# Tuning a nanobody against a peptidoglycan binding-like domain-containing protein

The target, a peptidoglycan binding-like domain-containing protein or one domain of it: MDIQEDTLAPIVIDLGTARKGQLDESWLRMFGGWIKILLKSMFGDVDIPVKVRGTPSEIRSFAGALNGEKNYMQALQQYGLNDKKTYANKYTLNKSIEKFEKTTGLKWPFK

The starting nanobody: QVQLQESGGGLVQPGGSLRLSCAASGTTVGDGFFGWYRQAPGKERELVASIFPDGTTFYAESVEGRFTISRDNVKNTLYLQMNSLKPEDTAMYYCRDLESGSWGQGTQVTVSS

The two are predicted to dock like this:
Amino acid sequence: MDIQEDTLAPIVIDLGTARKGQLDESWLRMFGGWIKILLKSMFGDVDIPVKVRGTPSEIRSFAGALNGEKNYMQALQQYGLNDKKTYANKYTLNKSIEKFEKTTGLKWPFK
Amino acid sequence: QVQLQESGGGLVQPGGSLRLSCAASGTTVGDGFFGWYRQAPGKERELVASIFPDGTTFYAESVEGRFTISRDNVKNTLYLQMNSLKPEDTAMYYCRDLESGSWGQGTQVTVSS
Repeated sequence: MDIQEDTLAPIVIDLGTARKGQLDESWLRMFGGWIKILLKSMFGDVDIPVKVRGTPSEIRSFAGALNGEKNYMQALQQYGLNDKKTYANKYTLNKSIEKFEKTTGLKWPFK
Repeated sequence: QVQLQESGGGLVQPGGSLRLSCAASGTTVGDGFFGWYRQAPGKERELVASIFPDGTTFYAESVEGRFTISRDNVKNTLYLQMNSLKPEDTAMYYCRDLESGSWGQGTQVTVSS
């Protein structure tokens, strides 16, 4: 999935790194760092093109976890910490993260 | 305003070393998200190394083991140590503040025999 086609080469995030036997601690720390930045860029002005690779289920679970983070942050902002809608979004996010981790073998960087 | 100024480029023989510097103002290098990019003629500008606020580093596969990104909080300066240089490393090198998107003007590195 290409975010932008111009003079910047995209960062490649390969969700299949664990199943290809290429996972190590350095890769996991780098993945966590890029997820933090990707989430920030969804709301900021910084352009960091990203290409995501993986099986359809890996990509769907990744998109699910990202969308879950977005929805939780929006609920927290709109309803506050102590609200049933915020609790519901946190629960859904946690389930999306569990699915991502099971599907990919990767660790999600937020808890 | 964020301002970034690279220095340290030059002409070097294959196998040689260079250290690039990026002096920053209007931002704090020590707890920021910074990167070094390079652009060879006719090619896309590519990220070669980055350092995250927590100190975690990233390297492009083509430079892994040869390049080291670091920072000096006292001088507010980002560094790229480049060892075992190859002709393929020839490019204009840029530092970037990845939170603001600001670029330096670049410093040329030329590796030729």

The nanobody starts out on two patches of the target. Its framework meets T7, L8, A9 and I11 near the target's N-terminus, while its binding loops, the CDRs, lie along a helix carrying R29, M30, G33, W34, I37 and K40. A target loop containing V46, D47 and I48 sits nearby.

Residues are numbered sequentially along each chain, without an antibody numbering scheme, and every mutation is in the binder. All structures and outcomes here are computed predictions about the interface, not measurements.

## 1. G32N

What happens to binding if we go with G32N? The prediction is roughly unchanged.

Neither glycine nor asparagine at this CDR1 position makes steady contact with the target. Elsewhere, binder F33 picks up target K36 and binder F58 loses target W34. The starting design remains the running best.

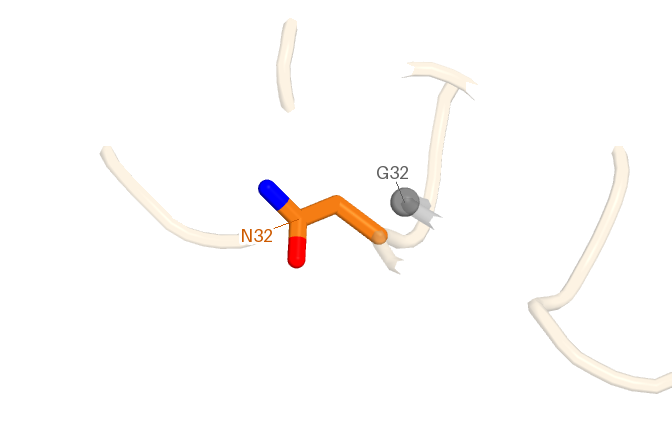
G32N, with no target residue close enough to draw; close-ups show the old side chain in gray, the new in orange and target residues in blue. Each close-up shows one of several predicted models, with close polar atoms joined by dashes; the description keeps to bonds found in a majority of the models.

## 2. F52T

What would you expect F52T to do to binding? It is predicted to strengthen it.

In CDR2, phenylalanine rests against target G33 and I37, whereas threonine touches M30. The pose shifts: binder F33 gains target G33, binder L98 reaches W34 and binder E99 reaches I37, though binder F58 loses W34. A smaller side chain probably lets the other loops settle onto the helix. F52T joins the running best.

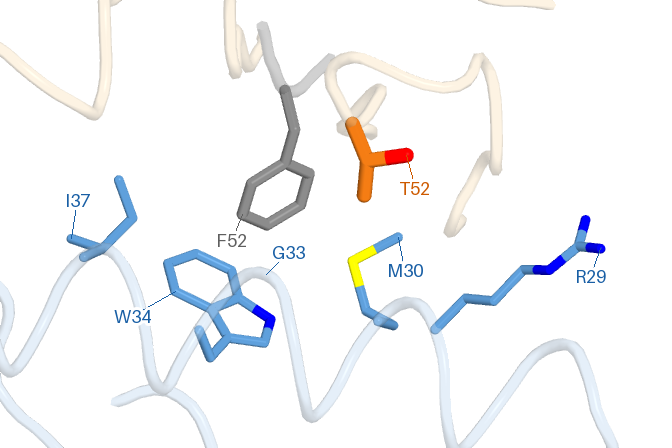
F52T beside target R29, M30, G33, W34 and I37.

## 3. R96M

How does R96M change binding? It sharply erodes predicted binding.

This CDR3 arginine donates a hydrogen bond to the backbone of target D47. Methionine is long and flexible too, but cannot donate that bond, which may be why no reliable complex emerges.

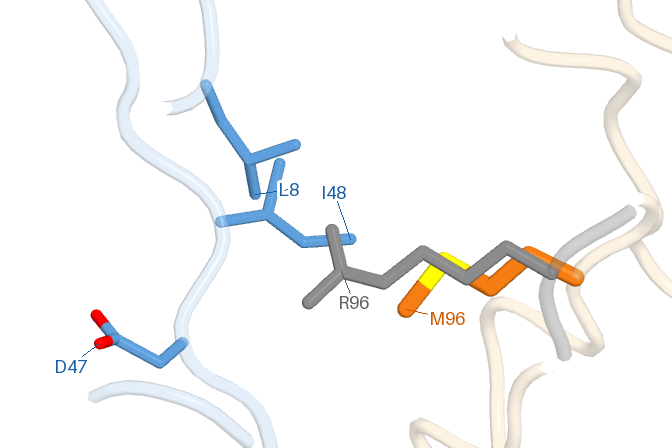
R96M near target L8, D47 and I48.

## 4. Y59R

Is it true that Y59R binds more poorly than the running best? No, it is predicted to bind more strongly.

Neither side chain at this CDR2 position steadily touches the target, so the contacts don't explain the gain. Y59R is carried forward alongside F52T.

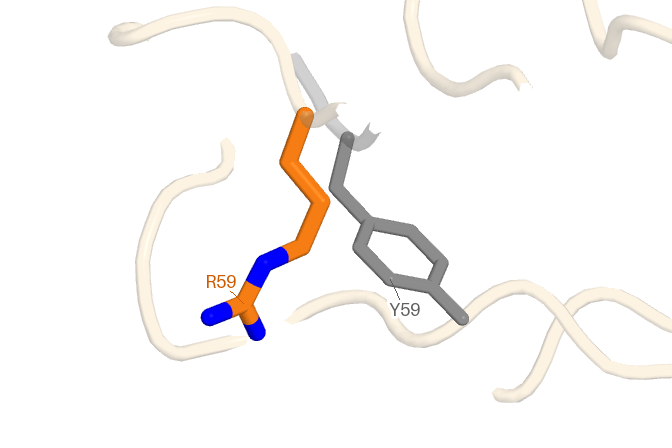
Y59R, with no target residue close enough to draw.

## 5. S100F

True or false: does S100F loosen binding relative to the running best? True, the modelled binding is weaker.

The CDR3 serine only grazes target D45 and V46, and phenylalanine just brushes V46. The large ring seems to find no pocket to bury itself in, so serine stays.

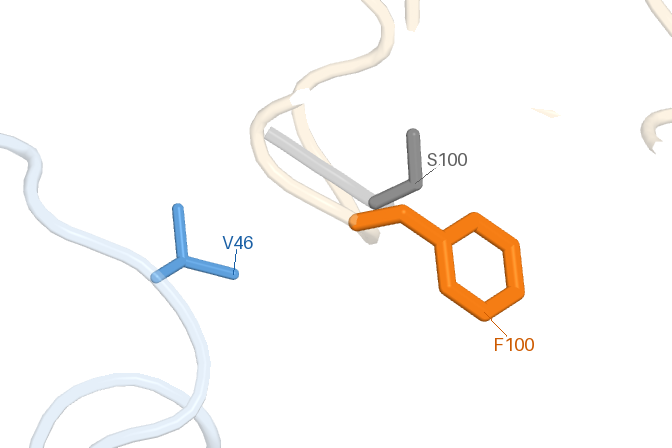
S100F next to target V46.

## 6. F33L

Does F33L strengthen, weaken or preserve binding? By this estimate, it weakens it greatly.

Binder F33, in CDR1, lies across target M30, G33, W34 and I37. A glycine leaves a hollow on a helix surface that can suit a flat ring. Leucine is hydrophobic but smaller and branched, so it probably fills this space poorly, and the variant has no dependable docking position.

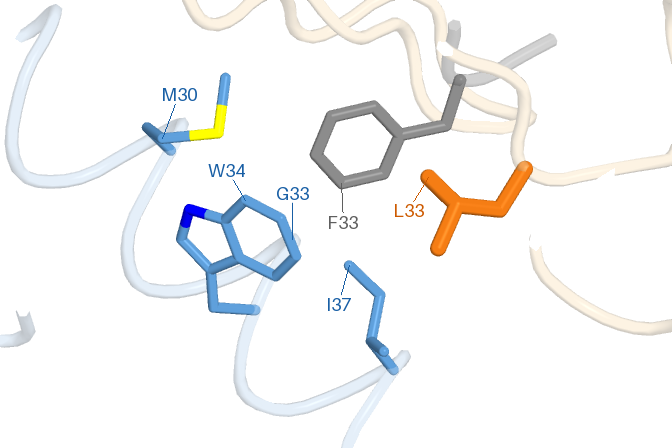
F33L against target M30, G33, W34 and I37.

## 7. T52V

What happens if we try T52V? Predicted binding stays about level.

Valine has nearly threonine's shape, with a methyl in place of the hydroxyl, and both touch target M30. That suggests compactness matters more here than hydrogen bonding. The running best keeps threonine.

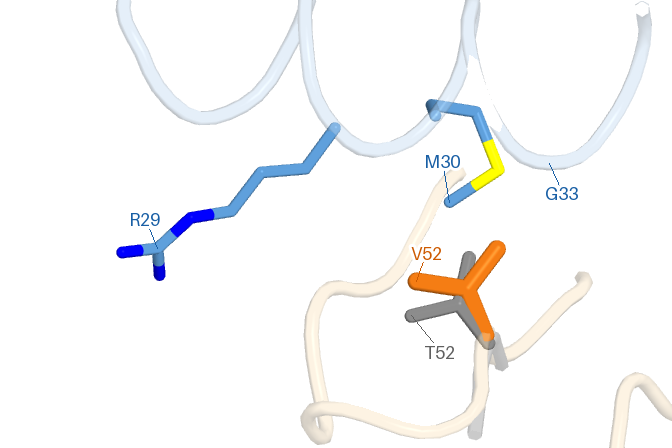
T52V beside target R29, M30 and G33.

## 8. L98Y

What should we expect from L98Y? Much weaker binding, according to the prediction.

The CDR3 leucine nestles against target W34 and I48, bridging helix and loop. With tyrosine, the binder cannot be placed with confidence. Its longer, rigid ring and polar tip probably fit badly between these hydrophobic residues.

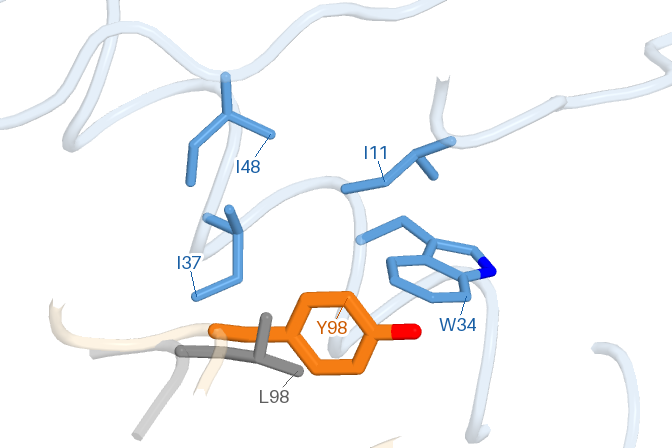
L98Y among target I11, W34, I37 and I48.

## 9. E99T

How does E99T affect binding? It severely erodes computed binding.

In the running best, this CDR3 glutamate forms a salt bridge with target K36 and leans on I37. Threonine is short and neutral, and yields no convincing complex. Losing the negative charge beside the target's lysines is a plausible cause.

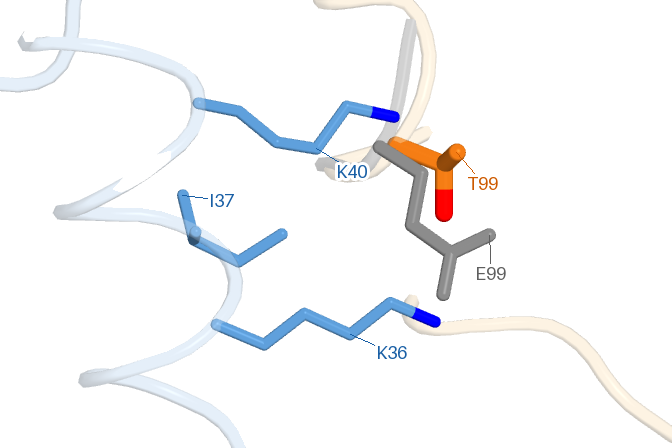
E99T laid onto the earlier design's pose, near target K36, I37 and K40.

## 10. R96Y

Would a colleague be right to think R96Y binds more poorly than the running best? Yes, far more poorly in the prediction.

Tyrosine can donate a hydrogen bond, but like methionine it leaves the binding mode uncertain. Arginine's reach and positively charged tip appear particularly suited to the backbone of target D47.

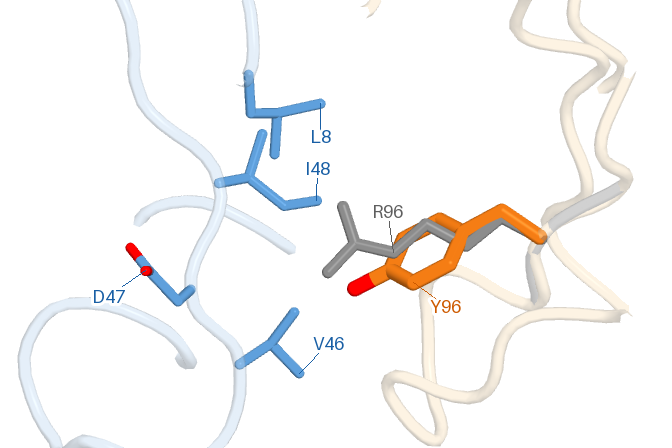
R96Y laid onto the earlier design's pose, near target L8, V46, D47 and I48.

## 11. T56D

True or false: is the T56D variant a weaker binder than the running best? True, it is predicted to bind less tightly.

The CDR2 threonine sits against target S26 and R29. Aspartate loses S26 but keeps R29 and forms a salt bridge with it. Meanwhile, binder D54 loses its own bridge to R29, and binder E99 gains one to target K40. The two aspartates may be competing for one arginine, so the new bridge merely replaces an old one. Threonine stays.

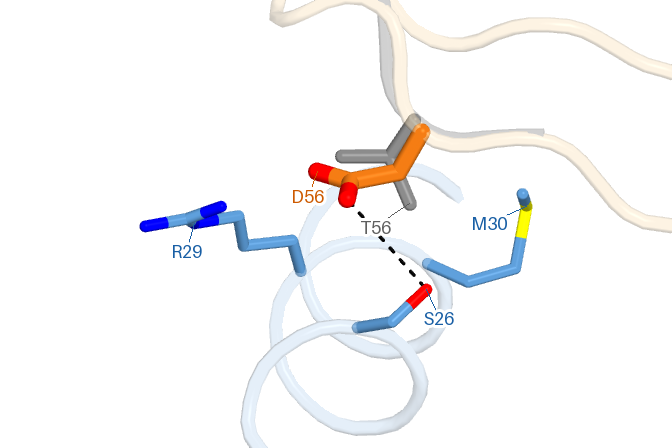
T56D beside target S26, R29 and M30.

## 12. G101V

What is the best estimate for G101V: stronger, weaker or unchanged? Weaker, by this estimate.

The CDR3 glycine lightly touches target V46, while valine has no steady contact. Binder R96 also trades its hydrogen bond to target D47 for packing against I48. Glycine may permit a loop shape that keeps the arginine in place, and it is retained.

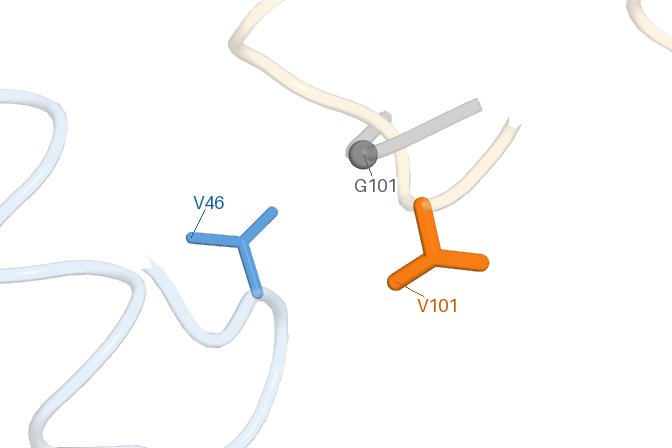
G101V next to target V46.

## 13. T52M

What happens to binding with T52M? It gets much weaker in the model.

Methionine extends beyond target M30 to touch R29 and G33 as well. However, binder F33 loses M30, and two salt bridges disappear: binder D54 to target R29, and binder E99 to target K36. As with the original phenylalanine, bulk here seems to keep other residues from their partners.

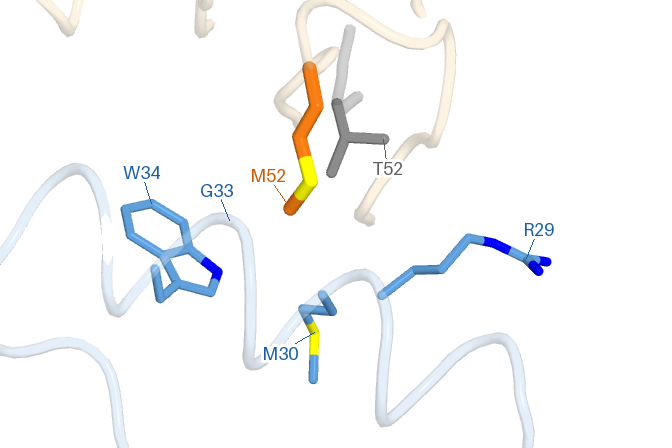
T52M against target R29, M30, G33 and W34.

## 14. E99Q

What would you expect of E99Q? It is predicted to weaken binding substantially.

Glutamine is about the size of glutamate and still touches target I37, but cannot form the salt bridge with K36. This near match in shape points to charge as the missing ingredient.

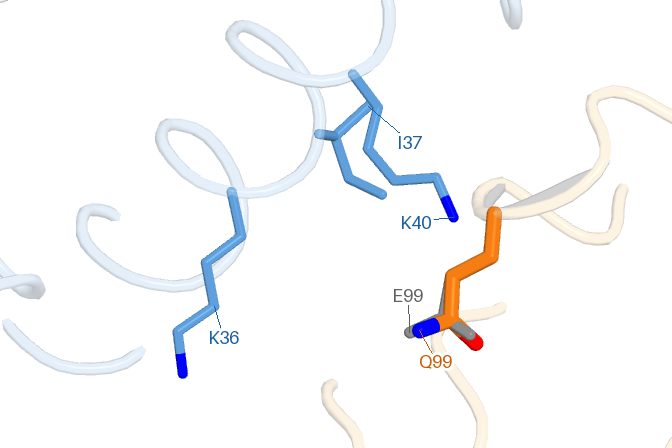
E99Q near target K36, I37 and K40.

## 15. E99L

How does E99L alter binding? Predicted binding drops steeply.

Leucine might seem a natural partner for target I37, but it offers K36 no opposite charge, and no trustworthy arrangement is found. Hydrophobicity apparently cannot replace glutamate's salt bridge.

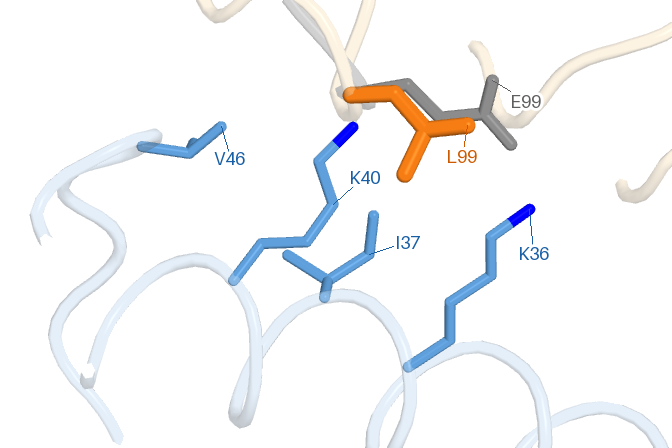
E99L laid onto the earlier design's pose, near target K36, I37, K40 and V46.

## 16. F33Y

Is it true that F33Y binds more poorly than the running best? Yes, the computed loss is large.

Tyrosine adds only a hydroxyl to the ring that covers target M30, G33, W34 and I37, yet the complex can no longer be modelled reliably. The spot may be too snug or too nonpolar for it. Together with F33L, this suggests a close fit to phenylalanine.

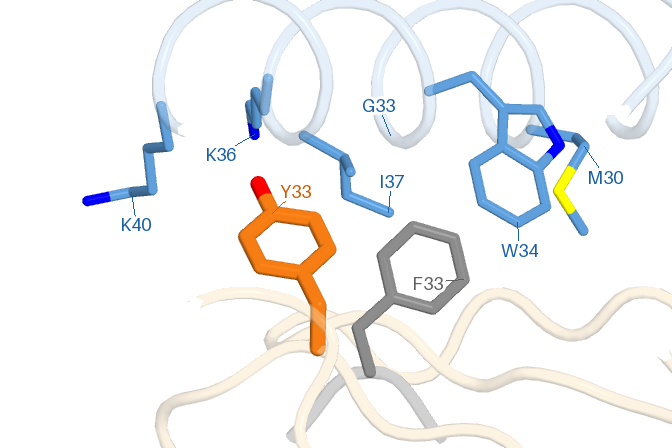
F33Y against target M30, G33, W34, K36, I37 and K40.

## 17. E99D

True or false: does E99D bind less tightly than the running best? False, predicted binding is roughly equal.

The shorter aspartate gives up target K36 and I37 and forms a salt bridge with K40 instead. Either lysine seems an acceptable partner, provided the binder supplies a negative charge. The running best keeps glutamate.

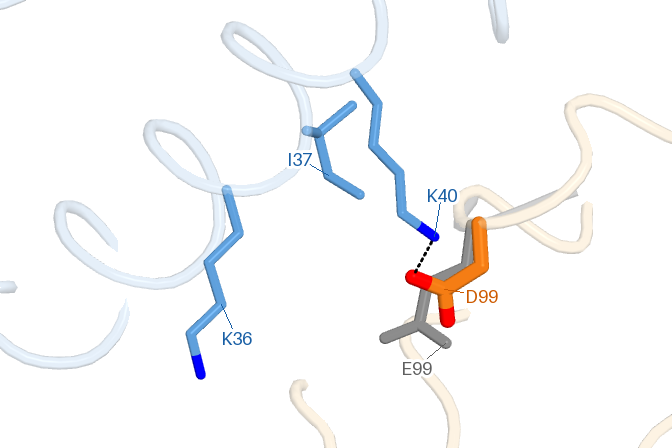
E99D near target K36, I37 and K40.

## 18. E99I

Does E99I strengthen, weaken or preserve binding? It weakens it markedly, by this estimate.

Isoleucine cannot pair with target K36 as glutamate does, and the docking becomes uncertain. It joins threonine, glutamine and leucine: varied shapes whose shared shortcoming is probably the lack of charge.

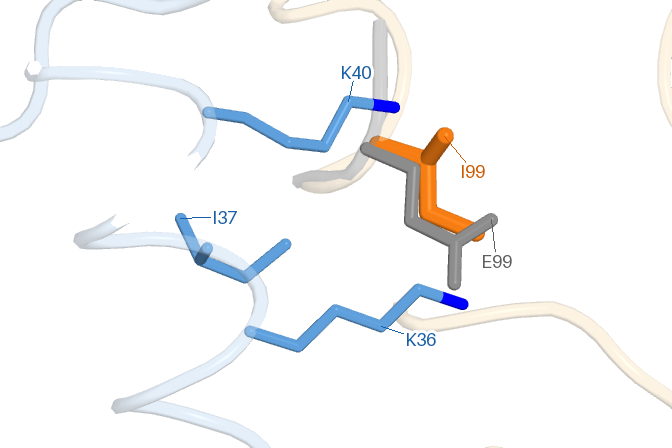
E99I laid onto the earlier design's pose, near target K36, I37 and K40.

## 19. F58A

What happens to binding if we go with F58A? It is predicted to improve.

This CDR2 phenylalanine touches target M30, having lost W34 when F52T came in. Alanine keeps the M30 contact with just a methyl group. Removing the ring may ease crowding, though the contacts alone don't show why it helps. F58A joins the running best.

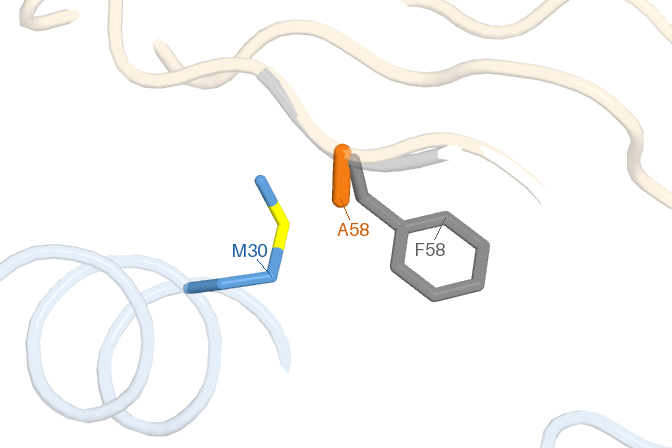
F58A next to target M30.

## What this target wants from a binder

The best design overall is F52T/F58A/Y59R, predicted to bind far better than the start, with a confidently modelled interface.

Its sequence: QVQLQESGGGLVQPGGSLRLSCAASGTTVGDGFFGWYRQAPGKERELVASITPDGTTARAESVEGRFTISRDNVKNTLYLQMNSLKPEDTAMYYCRDLESGSWGQGTQVTVSS

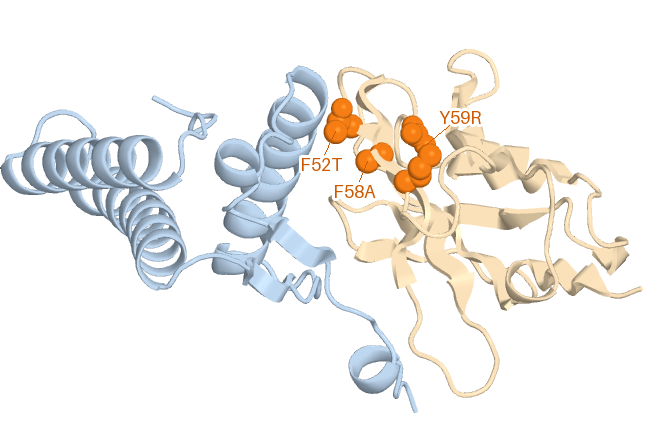
The whole final complex, with the target in pale blue, the binder in pale orange and side chains that differ from the start as orange spheres.

The predictions favor a closely fitted hydrophobic center, with phenylalanine at binder position 33 covering target M30, G33, W34 and I37, and leucine at 98 meeting W34 and I48. Beside target M30, they favor small side chains: threonine or valine at 52, and alanine at 58. Arginine at 59 is also preferred, without a direct contact to explain it.

Around that center, they favor arginine at 96 for the backbone of target D47, and glutamate or aspartate at 99, near target K36 and K40. The final model shows binder E99 against I37 without a steady salt bridge, so the case for its charge rests on the substitutions. Framework residues Y37, E44, R45, L47 and W103 hold the target's N-terminal stretch, with R45 pairing backbone to backbone with target T7 and A9. None of these was mutated, so their preferences are untested.

The predictions argue against replacing binder F33 or R96, neutralizing position 99, adding bulk at 52, 98, 100 or 101, and placing a second acid at 56 beside target R29.